Designing a small binder against ribosomal protein bL21

The site on bL21, a protein of the bacterial large ribosomal subunit, posed a mixed chemical problem. Its strands and loops set greasy side chains among acidic and basic ones, so a binder had to cover the former without stranding the latter away from water.

Target sequence: MFAIIRTGGKQYRVAQNDTLLVEKLDAKEGDTVKFDDVLFAEGGKKASVIGKVVSQLRADKILIMKKKRRKHYKRTIGHRQHLTKVEITEVKSA

Starting binder, a 68-residue helical miniprotein: PLPPGMSREEARQIRESIRAVAREMSRREAREFRRLVRRAVRENPNAPVKGIWEIIMRAIMRVLPPHQ

Computed backbone of the complex, before any changes:
């Protein structure tokens, strides 16, 4: 069973046993997190999406430069993004 | 419209799910979403019910902004 969750302003396709990198969640490693904003779920209506926090990460954000004809286009390199690694433990109909 | 072997309840769940998702979209996004679903269903007339759910999922992910 799969669902689409929305967290941190982004959408993620999730299924049981998936591992995701999502926008930072305020939780500790090992904590159980319930994703309240389920946009879509296989089989219809409402789904319960539960994950376990694997780690809290900081990573350099890779900025995708939109191609333009201008020679000089500012890119920010080294911008740190705080991410949470989550393992999806359950996706089921609520 | 609906694949062979689909129950009325399954068809209702699919239509309701499409409607609910479209409400989370702009009018332009919802129009494109519905277009993509119709096209994919037409091109896969023997798709099983699970395949229809996957068609809808792929259409959503194509229409809404990509995740990281």

Binding was never measured; every structure and outcome here was computed. Replacements were always made in the binder's best version so far, called the current lead.

The first design changed Q to E at position 13 and K to D at position 50. Q13 had grazed target G43, while K50 formed a salt bridge with target E42. Together, the replacements were predicted to impair binding severely. No reliable pose emerged. D50 would face a like charge, a plausible cause, though E13 may have contributed.

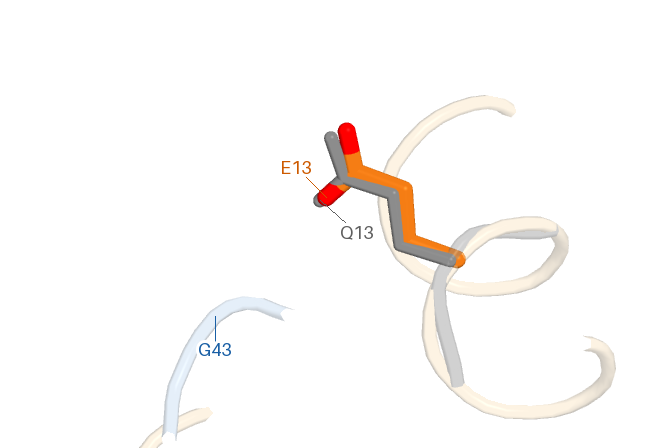
Q to E at position 13 near target G43, overlaid on the earlier pose, with the old side chain gray, the new one orange and target residues blue. These views use one predicted model apiece and draw its polar contacts as dashes; the text follows the consensus of the predictions, so the two can differ.

Next came E to Q at position 24, E to Q at position 54 and L to F at position 64. E24 had paired with target R6 and touched L39; E54 lay against target F2, and L64 against target Q11. With these adopted, the target was expected to be held far more weakly. The pose became uncertain, and the lost salt bridge was only one suspect.

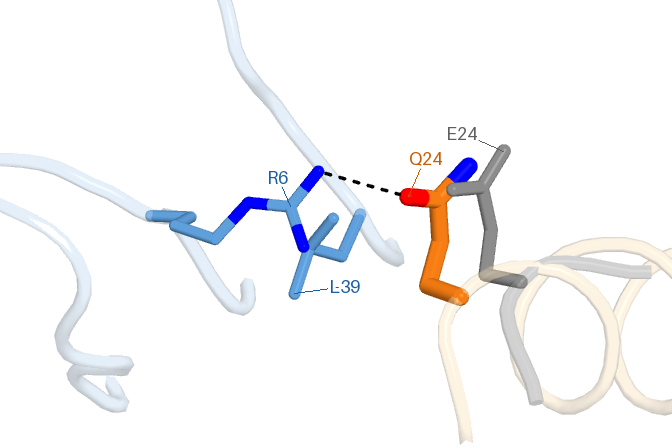
E to Q at position 24, with target R6 and L39.

W to T at position 53 replaced a third-helix residue that covered target F2, F40, E42, G43 and G44. The prediction placed this design far below the current lead. No dependable complex formed, probably because threonine could not span the surface covered by the broad indole ring.

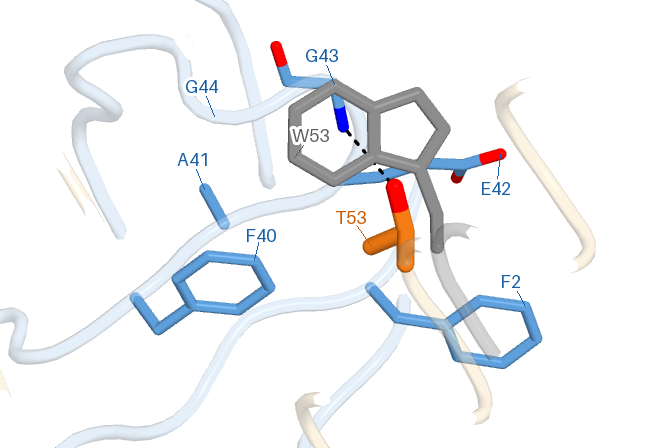
W to T at position 53, with target F2, F40 and E42 to G44.

Another design paired W to Y at position 53 with M to F at position 57, where methionine had touched target F2, I4 and R13. Its predicted binding was much weaker than the current lead's. The binder could not be placed reliably, so keeping a ring at 53 was insufficient, at least alongside F57.

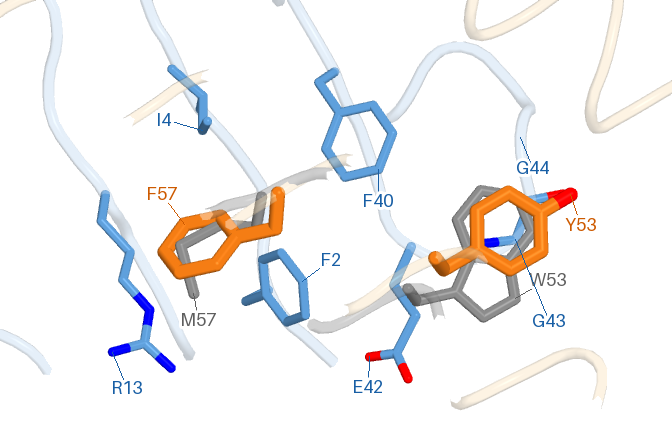
W to Y at position 53 and M to F at position 57, with target F2, I4, R13 and F40.

E to Q at position 54 was then tried alone, at the residue resting on target F2. It impaired modelled binding. Q54 only brushed F2, and binder W53 lost its contact there. The two side chains are similar in size, suggesting that the negative charge mattered.

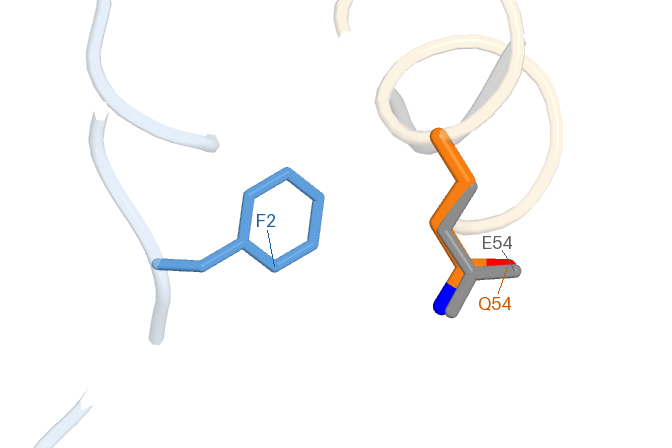
E to Q at position 54, with target F2.

E to K at position 24 reversed the first-helix charge that had paired with target R6 beside L39. The target was predicted to be held more weakly. K24 still touched L39 and hydrogen-bonded to its backbone, but this apparently did not repay the lost salt bridge. Binder W53 also left target F2.

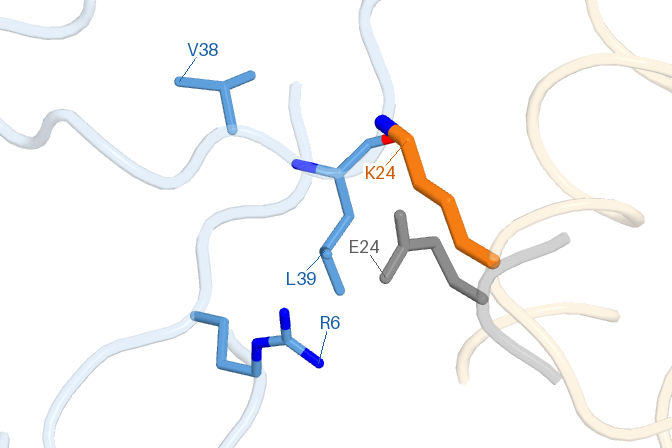
E to K at position 24, with target R6, V38 and L39.

M to F at position 57, on its own, altered the contact with target F2, I4 and R13. The calculation put it below the current lead. Its pose was unresolved; a rigid ring may have fitted poorly where methionine could bend.

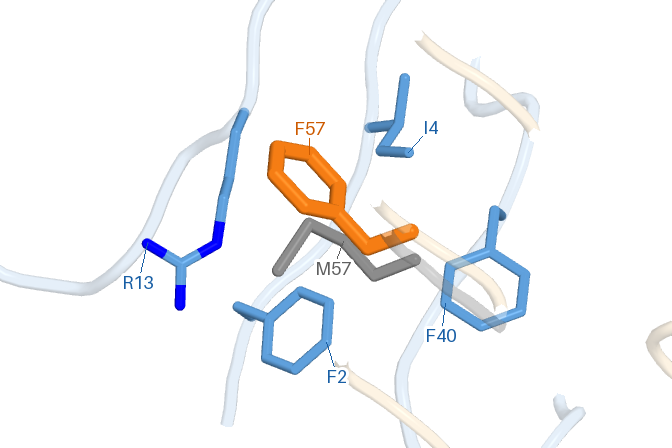
M to F at position 57, with target F2, I4, R13 and F40.

K to M at position 50 and M to Y at position 57 changed both the partner of target E42 and the residue over target F2, I4 and R13. Computed binding was far weaker than the current lead's. No convincing pose remained, and either the lost charge or the added bulk could have been responsible.

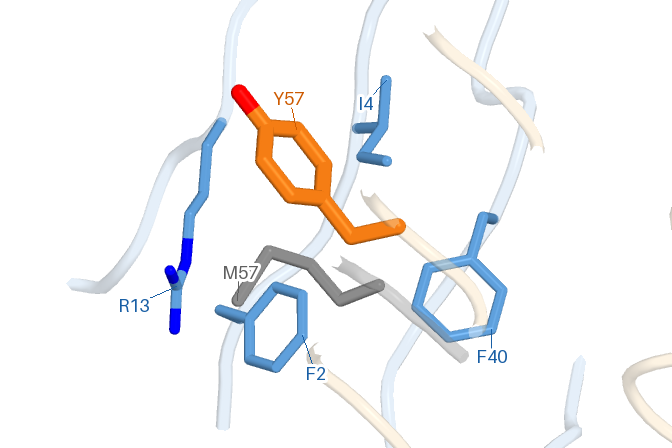
M to Y at position 57, with target F2, I4, R13 and F40.

Q to L at position 13 was combined with E to R at position 24. Q13 had skimmed target G43, and E24 had met target R6 and L39. The pair improved predicted binding and was carried forward. L13 lightly touched G43 and G44. R24 kept L39 and, despite the nearby positive R6, formed a salt bridge with target D37, which lysine had not done. That reach may have helped, but the leucine's share was unknown.

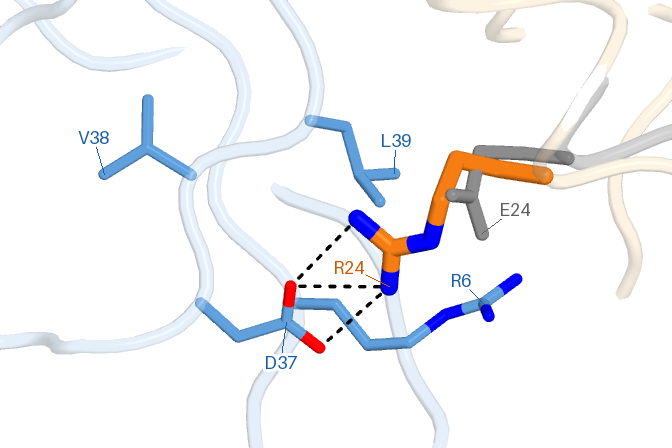
E to R at position 24, with target R6, D37, V38 and L39.

The following design made S to N at position 17, M to F at position 61 and L to I at position 64. S17 had grazed target F40 and G44, M61 lay on target I4 and Q11, and L64 on Q11. The modelled hold on the target became far weaker. No trustworthy pose was found to show which change of shape was responsible.

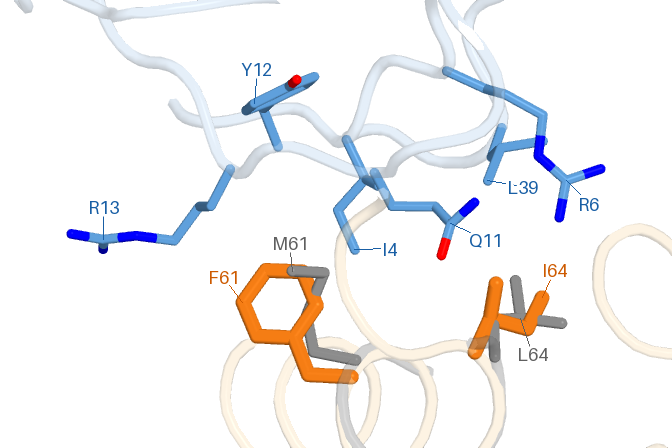
M to F at position 61 and L to I at position 64, overlaid on the earlier pose, with target I4, R6, Q11 and R13.

M to A at position 57 shortened a side chain that now touched target F2, I4, R13 and F40. The prediction placed this design above the current lead, which it replaced. A57 retained F2, and binder E54 gained a salt bridge with target R13. Removing bulk probably let those charges meet, consistent with the poor showing of rings here.

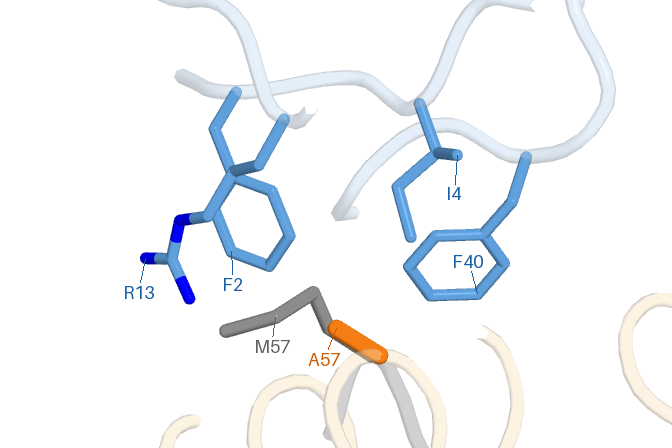
M to A at position 57, with target F2, I4, R13 and F40.

I to V at position 14, E to A at position 16 and V to I at position 41 involved residues in the first two helices with no lasting target contact. Predicted binding was stronger than the current lead's, and all three were kept. The new residues also lacked steady contacts, leaving the gain unexplained by the interface.

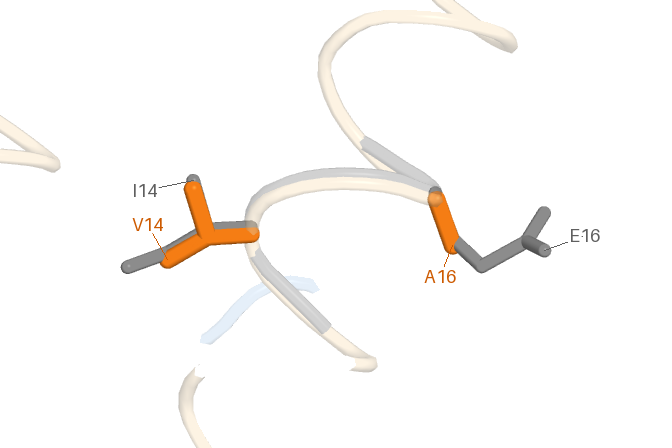
I to V at position 14 and E to A at position 16, with no target residue near enough to draw.

S to I at position 17 and I to T at position 56 changed two residues that now both rested on target F40. They greatly impaired computed binding. The pose was undetermined; isoleucine might have crowded the ring, or threonine given it too little nonpolar cover.

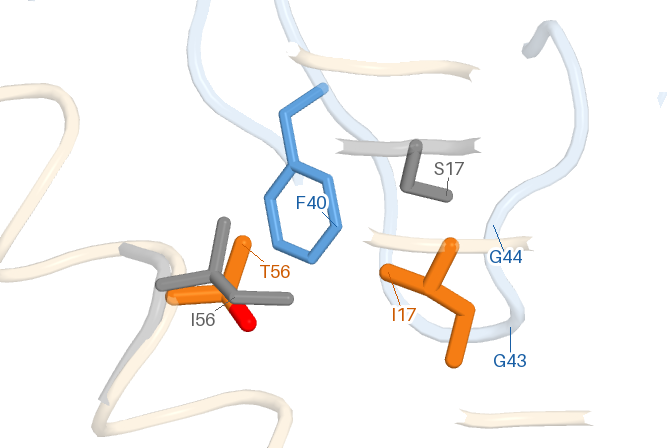
S to I at position 17 and I to T at position 56, with target F40, G43 and G44.

S to E at position 17 came with E to L at position 54. S17 had touched target F40, while E54 touched target F2 and paired with R13. The target was expected to be held much more weakly. E17 met F40 and G44, and L54 kept F2 without the salt bridge. That loss, or placing a charge against F40, could explain the drop.

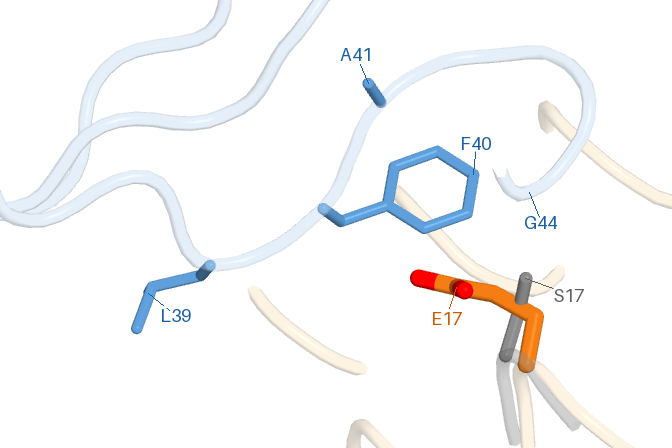
S to E at position 17, with target L39, F40, A41 and G44.

Another design made L to M at position 13, L to E at position 64 and P to I at position 65. L13 had come to rest on target K45; in the binder's tail, L64 lay on target Q11 and P65 brushed target G9 and Q11. The calculation put it far below the current lead. E64 kept Q11, but M13 and I65 made only glancing contacts. Binder I60 gained a backbone hydrogen bond to Q11, while S17 and P66 lost target F40 and K10 respectively, suggesting a shifted fit.

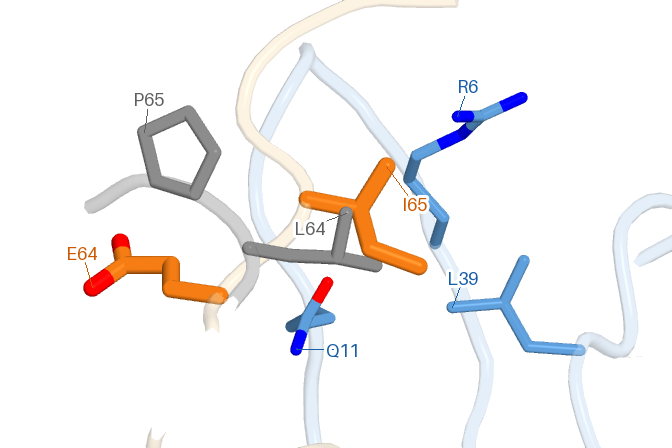
L to E at position 64 and P to I at position 65, with target R6, Q11 and L39.

S to M at position 17, R to D at position 24 and I to F at position 60 were tried together. S17 had met target F40, R24 target D37 and L39, and I60 target I4 and F40. Modelled binding was much weaker than the current lead's. No credible pose resulted; repulsion from D37 and crowding around F40 were both possible.

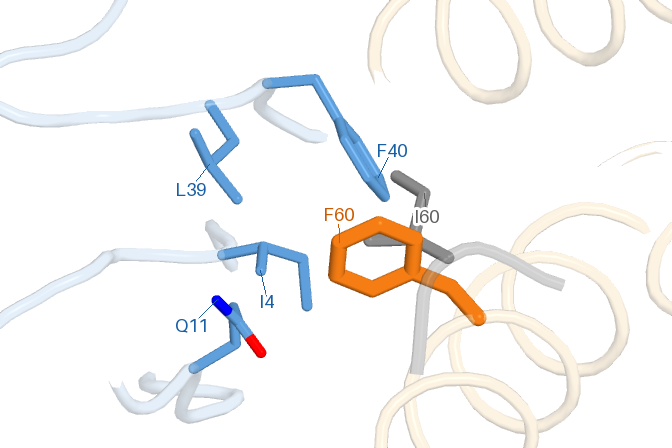
I to F at position 60, with target I4, Q11, L39 and F40.

V to T at position 21 accompanied E to I at position 54 and Q to M at position 68. V21 had lain on target F40, E54 met target F2 and R13, and Q68 had no steady partner. The set sharply impaired predicted binding. T21 only skimmed L39 and F40, I54 kept F2 but lost the salt bridge, and M68 stayed free. Binder S17 and P66 lost their contacts, and a new hydrogen bond from R24 to the backbone of target V38 apparently could not compensate.

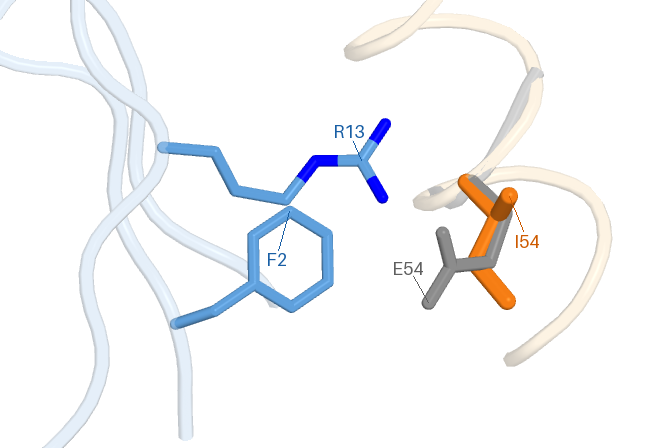
E to I at position 54, with target F2 and R13.

S to T at position 17 and A to F at position 57 enlarged two residues touching target F40, with A57 also on F2. The predicted hold was far weaker. T17 kept F40 and F57 reached F2, I4 and R13, but binder E54 lost F2 and M61 lost I4. The ring may have wedged its neighbours away, although T17 was not tested alone.

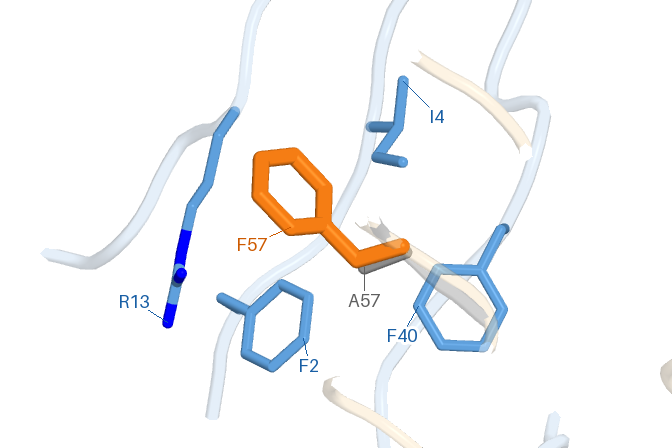
A to F at position 57, with target F2, I4, R13 and F40.

L to E at position 13, K to R at position 50 and E to K at position 54 altered the partners of target K45, E42, and F2 and R13, respectively. The prediction placed this design below the current lead. E13 merely grazed G43, R50 grazed E42, and K54 kept only F2. Binder H67 took over target K10 from P66, and S17 left F40. Losing both salt bridges was a likely cause.

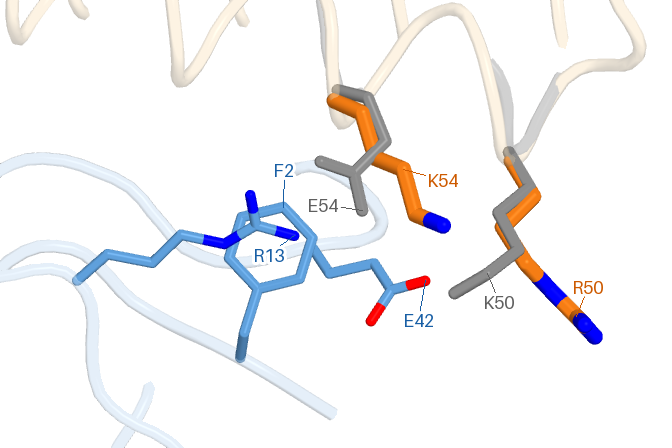
E to K at position 54 and K to R at position 50, with target F2, R13 and E42.

The best design overall therefore carried L13, V14, A16, R24, I41 and A57. It had a confidently modelled interface and was predicted to bind far better than the starting binder.

Final sequence: PLPPGMSREEARLVRASIRAVARRMSRREAREFRRLVRRAIRENPNAPVKGIWEIIARAIMRVLPPHQ

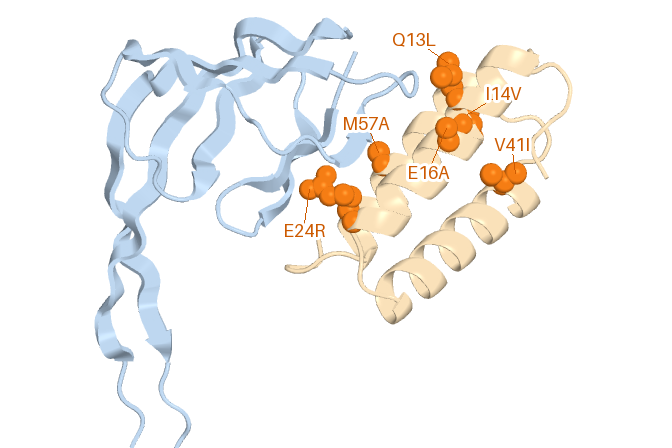
The final complex, with the target pale blue, the binder pale orange and side chains differing from the start as orange spheres.

The predictions favored a nonpolar core over target F40, I4 and F2, built on a broad tryptophan at binder position 53, with V21, I56, I60 and M61 around it. Position 57 did best small, as alanine. Around this core they favored three charge pairs: binder R24 with target D37, K50 with E42, and E54 with R13. Binder L13 on target K45, L64 on Q11 and P66 on K10 completed the edges.

They disfavored shrinking W53, placing a ring at 57 or removing the charge at 54, and lysine did poorly at 24. Designs that enlarged S17, replaced K50 or put threonine at 21 or 56 also fared badly, but always alongside other replacements, so those warnings were less certain.